# Side-chain requirements for a minibinder against an Enterobacteriaceae regulator

The site on this Enterobacteriaceae regulator posed a mixed chemical problem. Its largely helical surface set nonpolar side chains among arginines and an aspartate, so a binder had to cover hydrophobic patches while accommodating nearby charges. All structures and binding outcomes described here were computational predictions rather than experimental measurements.

Target sequence: MEAHHCHQPQAFYAQLRQQGLTAIHFIPQLAAGDAALWGEFLCAVFHRWVREDIGRINILLFSETLTQPGAPAANSACYGCPWLRLCRCGEQEDPLCAGYRQFYDFSGPYMRVMRDLRRQQRPPEALMPLLR

Starting 73-residue minibinder: SLKEVVEAITRELRKAGFGDPEEVNIYQLEDPDGEPIYLYEFYLYDEDGNFNYVSVLSDGEEILLINIEVLPN

The two are predicted to dock like this:
């Protein structure tokens, strides 16, 4: 995932959908200064995915966010941070941390509803007709 | 208002045998082209003394989803 792909998230995601992909893993190849760009990309893809593609396309970050419990804080800078649940860099700060935090804040309410559906033994895609 | 919706749900929960909420959280699901949808979360005890999580998804006019779960100690 390079910076030029992140500038047109809807067009890029639409191309992936047209390829018939059912499993996607976005691996960022971005500089530390691109954290906001990364966050905006993830939010834009998630906004469409949660309305159209739950159960049809498995995006690894989204499925991990849905299923993973939170992890304990690694240091005081991470205290109260919601993305601690999915910290992949161990004790080092990810240069894209601000982007991931934006995504977790944006997607959090949707993830909570999907978890509620799962507790009722209903599929998470039942969320899609409740959204516009 | 969001406060009025919380109060209305709290009253309905009391009718169902729940106590006063210990915690209430409100989350907005963004809808750029329409009326926003809110998720209301309640943590409270039922009449048997069990701690519960109750969530209500609503657009302010209708309840779209209700979830009730008894939480372990």
């Amino acid at each position: 995932m390079e910076a030029h792909h992140c500038h047109q998230p809807q067009a890029f995601y639409a191309q992936l959908r047209q390829q018939g992909l059912t499993a996607i893993h976005f691996i960022p190849q971005l500089a530390a200064g691109d954290a906001a760009l990364w966050g905006e990309f993830l939010c834009a893809v998630f906004h469409r995915w949660v309305r159209e593609d739950i159960g049809r396309i498995n995006i690894l970050l989204f499925s991990e966010t849905l299923t993973q419990p939170g992890a304990p804080a690694a240091n005081s800078a991470c205290y109260g941070c919601p993305w601690l649940r999915l910290c992949r860099c161990g004790e080092q700060e990810d240069p894209l941390c601000a982007g991931y935090r934006q995504f977790y804040d944006f997607s959090g309410p949707y993830m909570r509803v999907m978890r509620d559906l799962r507790r009722q033994q209903r599929p998470p895609e039942a969320l899609m007709p409740l959204l516009r | 208002s969001l406060k009025e919706v919380v109060e209305a749900i709290t009253r309905e929960l009391r009718k169902a045998g729940f106590g006063d909420p210990e915690e209430v959280n409100i989350y907005q699901l963004e809808d750029p082209d329409g009326e926003p949808i809110y998720l209301y979360e309640f943590y409270l005890y039922d009449e048997d003394g069990n701690f519960n999580y109750v969530s209500v998804l609503s657009d302010g006019e209708e309840i779209l989803l209700i979830n009730i779960e008894v939480l372990p100690n």

The binder faced the site with four β-strands and a loop. Each candidate carried one binder mutation and was compared with the baseline, the best design up to that point.

## L57F

L57F gave a much worse predicted binder. Binder L57, on strand 3, had rested against target V113 and L130. With phenylalanine, no reliable complex could be modelled, possibly because the rigid ring did not fit the space that leucine filled.

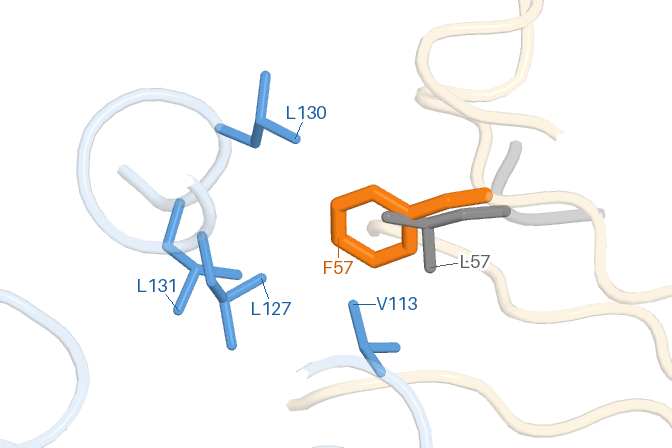
L57F with target V113, L127, L130 and L131, showing the old side chain in gray, the new one in orange and target residues in blue. The close-ups each come from a single predicted structure, whose polar contacts are dashed; the discussion ignores those that don't recur across predictions.

## L65E

One would expect the L65E variant to bind far more weakly than the baseline. On strand 4, L65 had made hydrophobic contact with target L117. Glutamate left the binding mode uncertain, plausibly because a carboxylate could not replace that nonpolar contact.

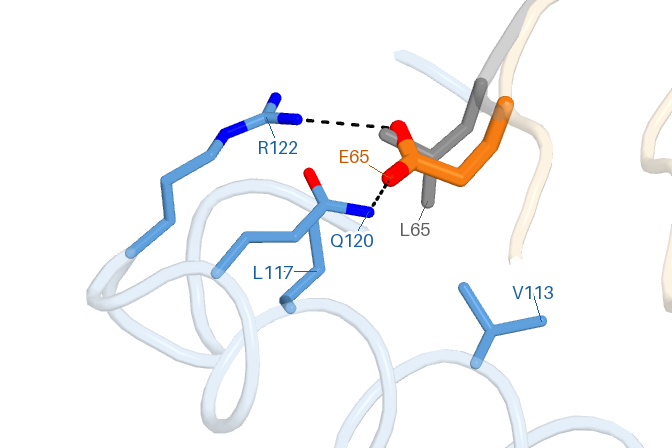
L65E with target V113, L117, Q120 and R122.

## L39Y

Predicted affinity rose sharply with L39Y. Leucine at this strand 2 position had touched target R112 and V113; tyrosine kept both and also reached target D116, forming a hydrogen bond. The ring and hydroxyl appeared well suited to this boundary between nonpolar and charged surface.

Elsewhere, binder D31 gained a hydrogen bond to target H47 and a salt bridge to R51. These gains came with the loss of E30's backbone bond to target R51, E41's packing against R112 and L57's contact with V113, and binder E69 came near the like-charged target D116. L39Y was carried forward.

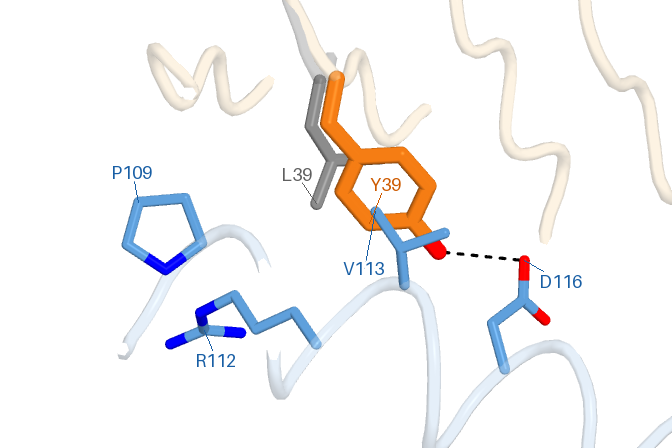
L39Y with target P109, R112, V113 and D116.

## S55P

For S55P, the computed call was much worse. S55, on strand 3, had hydrogen-bonded to target D116, and the mutant had no well-defined placement. Proline lacks both the hydroxyl and a backbone NH, so it may have removed that bond and distorted the strand.

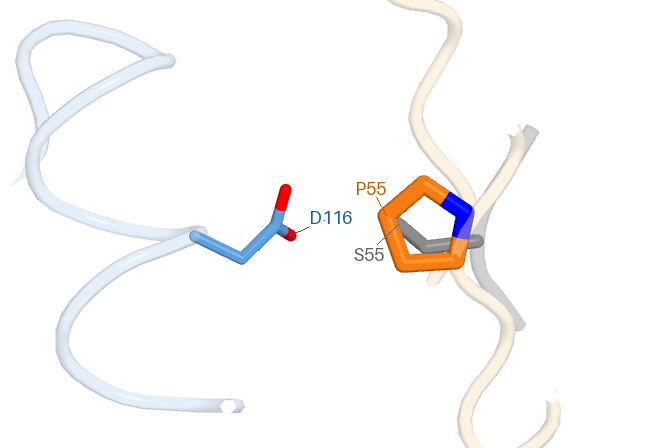
S55P with target D116.

## Q28R

Q28R yielded a better binder in the prediction. Both glutamine and arginine at this strand 1 position only grazed target P109, so direct contacts did not explain the gain. Binder P32 did come against target H47, and L57 recovered its contact with target V113, suggesting an indirect effect. The baseline became L39Y/Q28R.

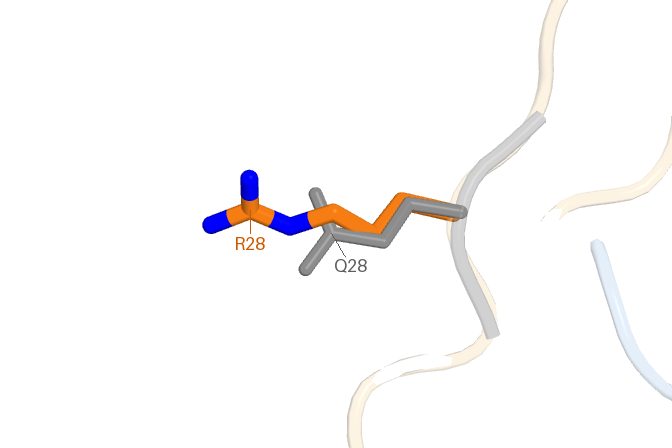
Q28R, with no target residue near enough to be drawn.

## P32F

The P32F variant would be expected to bind about as tightly as the baseline. The loop proline had lain against target H47 and F106, whereas phenylalanine met target R132 and formed a main-chain hydrogen bond with L131. Binder E30 regained its backbone bond to target R51 but left F106, and D31 lost its bonds to H47 and R51. The exchanges apparently balanced out, and proline was retained.

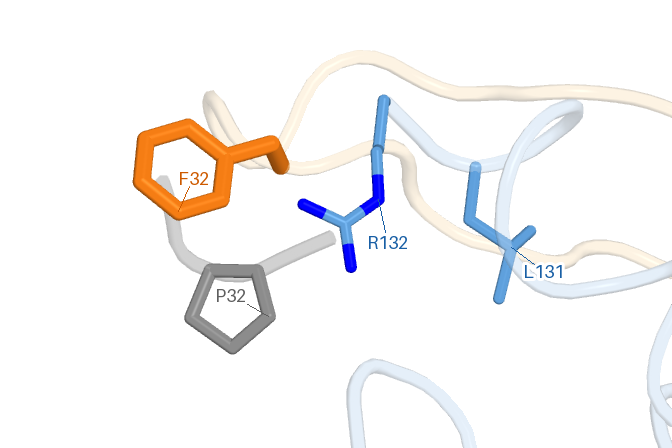
P32F with target L131 and R132, with the old binder superimposed on the new pose.

## L29I

Predicted affinity fell steeply with L29I. L29, on strand 1, had contacted target P109, Y110 and V113; isoleucine did not reach V113. In the adjoining loop, D31 lost its hydrogen bond to target H47 and P32 parted from target F106. Branching at the β-carbon may have altered how the strand and loop were seated.

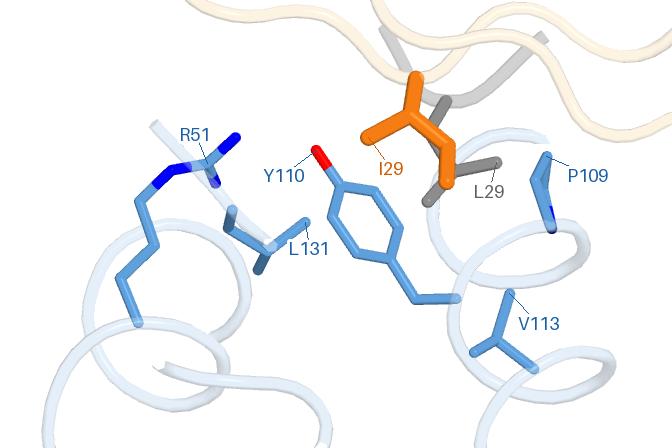
L29I with target R51, P109, Y110, V113 and L131.

## L65A

L65A was called much worse in the modelling. The contact between L65 and target L117 gave way to a complex with no dependable geometry. Since alanine and glutamate both fared badly, the position probably needed nonpolar bulk, and not merely an absence of charge.

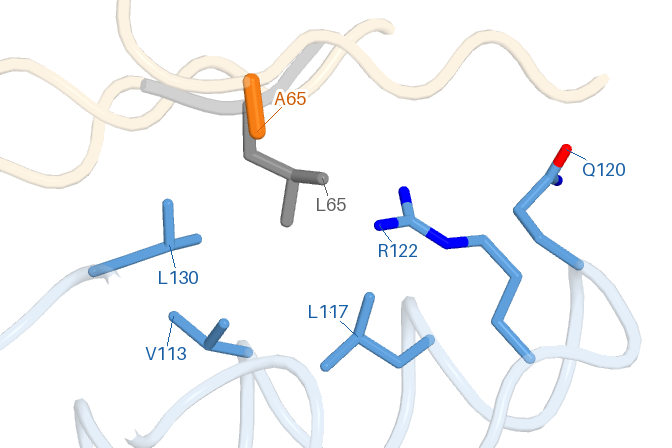
L65A with target V113, L117, Q120, R122 and L130.

## Y53P

Y53P produced a far poorer predicted binder. In this baseline, Y53 on strand 3 had hydrogen-bonded to target R119. No credible bound arrangement emerged with proline, and loss of that bond could not be separated from possible damage to the sheet.

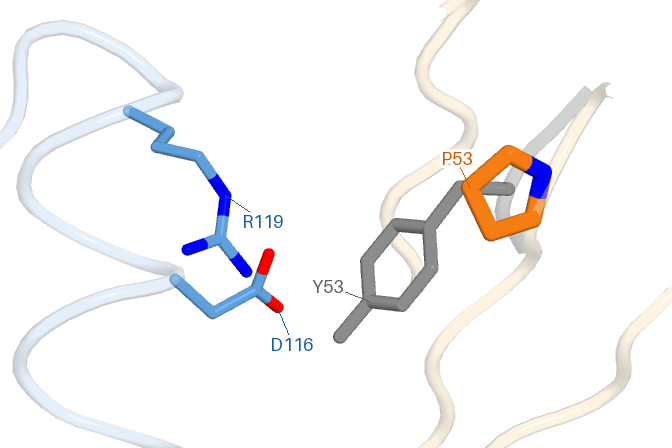
Y53P with target D116 and R119.

## L57Y

One would expect L57Y to weaken binding greatly. Leucine had contacted target V113 and L130, but tyrosine, like phenylalanine, left the binder's position unresolved. The shared result suggested that aromatic size or shape was the obstacle, with or without a hydroxyl.

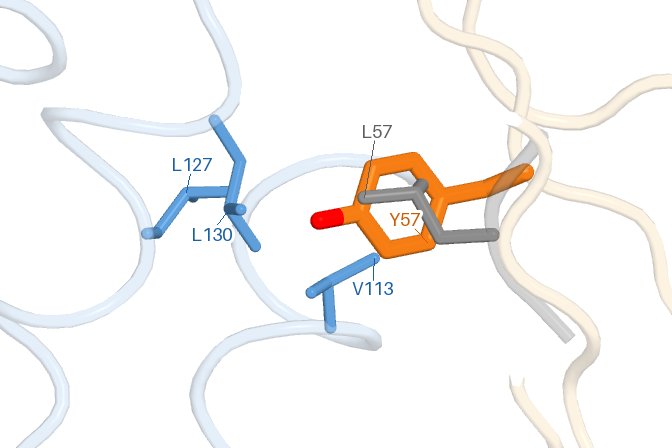
L57Y with target V113, L127 and L130.

## P72R

Predicted affinity stayed about the same with P72R. Neither residue at this C-terminal loop position made a persistent contact with the target, consistent with the lack of effect. The mutation was not kept.

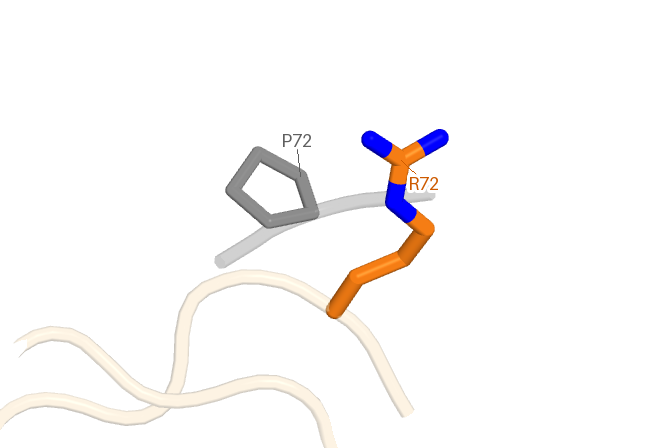
P72R, with no target residue near enough to be drawn.

## R28H

The computed verdict on R28H was much worse. Histidine, like arginine, only brushed target P109. Binder I66 gained a backbone hydrogen bond to target Q120, but P32 lost contact with target F106, and N67 lost its hydrogen bond to D116 and its packing against Q120. Local contacts again did not explain the preference for arginine, and R28 was retained.

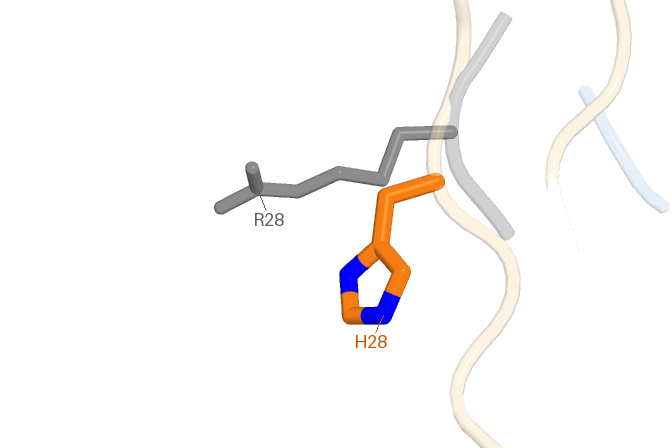
R28H, with no target residue near enough to be drawn.

## I37K

I37K gave a better predicted binder. Lysine preserved the contact that isoleucine had made from strand 2 with target L131, presumably through its aliphatic stem. The hydrogen bond to target H47 passed from binder D31 to D33, and I66 gained a backbone bond to target Q120, while N67 lost its bond to D116 and its contact with Q120. These trades did not clearly account for the gain. The baseline became L39Y/Q28R/I37K.

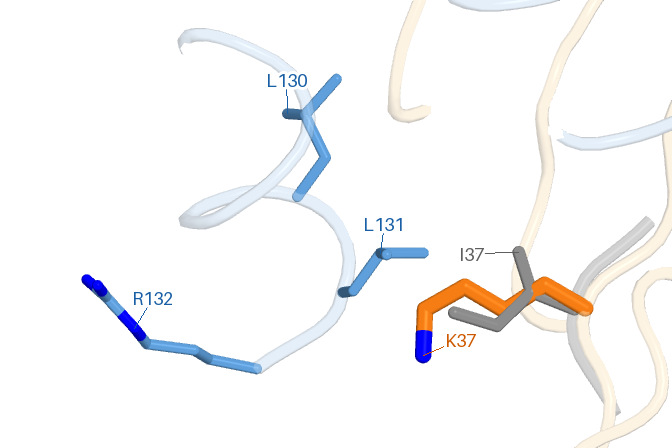
I37K with target L130, L131 and R132.

## Y27F

One would expect the Y27F variant to bind roughly as tightly as the baseline. On strand 1, phenylalanine kept tyrosine's packing against target P109 and R112 but lost the hydrogen bond to R112. The hydroxyl therefore seemed to contribute little. Y27 remained in place.

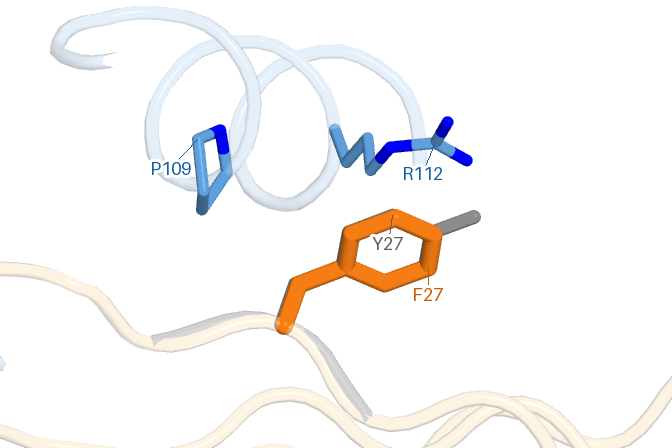
Y27F with target P109 and R112.

## I66V

Predicted affinity was essentially unchanged by I66V. This strand 4 residue hydrogen-bonded to target Q120 through its backbone in both designs, which likely explained why a shorter side chain was tolerated. Isoleucine was kept.

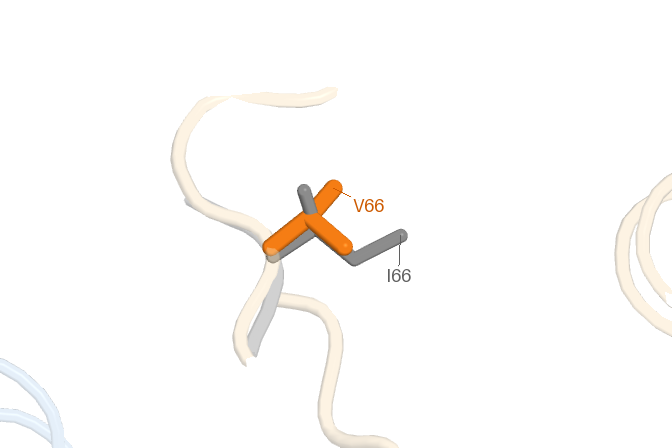
I66V, with no target residue near enough to be drawn.

## L29I on the L39Y/Q28R/I37K baseline

L29I was again predicted to be much worse. This time both leucine and isoleucine contacted target P109 and Y110 without V113, so losing V113 could not explain both results. Binder E30 and P32 parted from target F106, and D31 lost its salt bridge to R51. New hydrogen bonds, from the E30 backbone to target R51 and from K37 to the target L131 backbone, evidently did not compensate. Disturbance of the neighbouring loop was common to both L29I candidates and was the likelier cause.

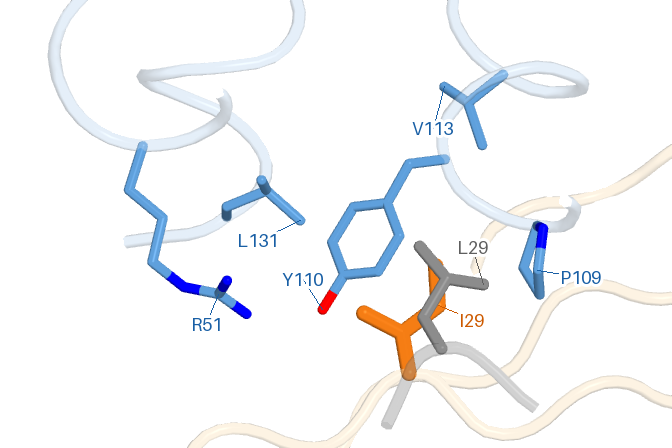
L29I with target R51, P109, Y110, V113 and L131.

## The resulting design

The best design was L39Y/Q28R/I37K, which had a confidently modelled interface and was predicted to bind much better than the starting binder.

Final sequence: SLKEVVEAITRELRKAGFGDPEEVNIYRLEDPDGEPKYYYEFYLYDEDGNFNYVSVLSDGEEILLINIEVLPN

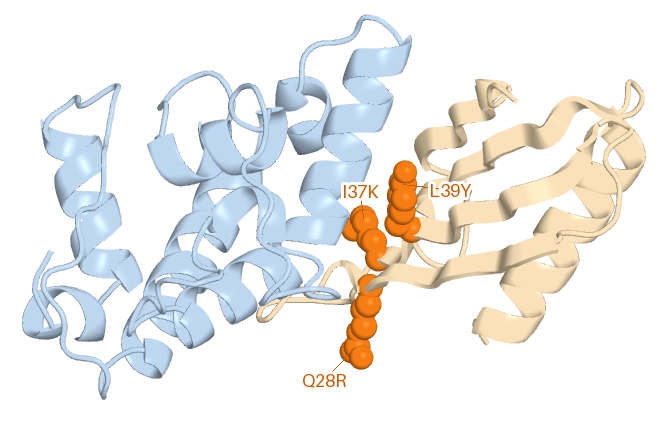
The final complex, with the target in pale blue, the binder in pale orange and side chains differing from the start as orange spheres.

## What the predictions favored at this site

The predictions favored leucine at binder positions 29, 57 and 65, facing target P109 and Y110, V113 and L130, and L117, respectively. Aromatic rings suited the surface around target R112: tyrosine at 39, which also bonded to D116, and either tyrosine or phenylalanine at 27. Arginine at 28 and lysine at 37 were preferred, for reasons the contacts left unclear.

Polar partners completed the modelled interface. Binder D31, E41 and E69 paired with target R51, R112 and R119, and D33 bonded to H47, although none was tested by mutation. Binder S55 supplied a hydrogen bond to target D116. The substitutions tried at 32, 66 and 72 made little difference.

The predictions argued against aromatics at 57, alanine or glutamate at 65, isoleucine at 29, histidine at 28, and proline at strand positions 53 and 55.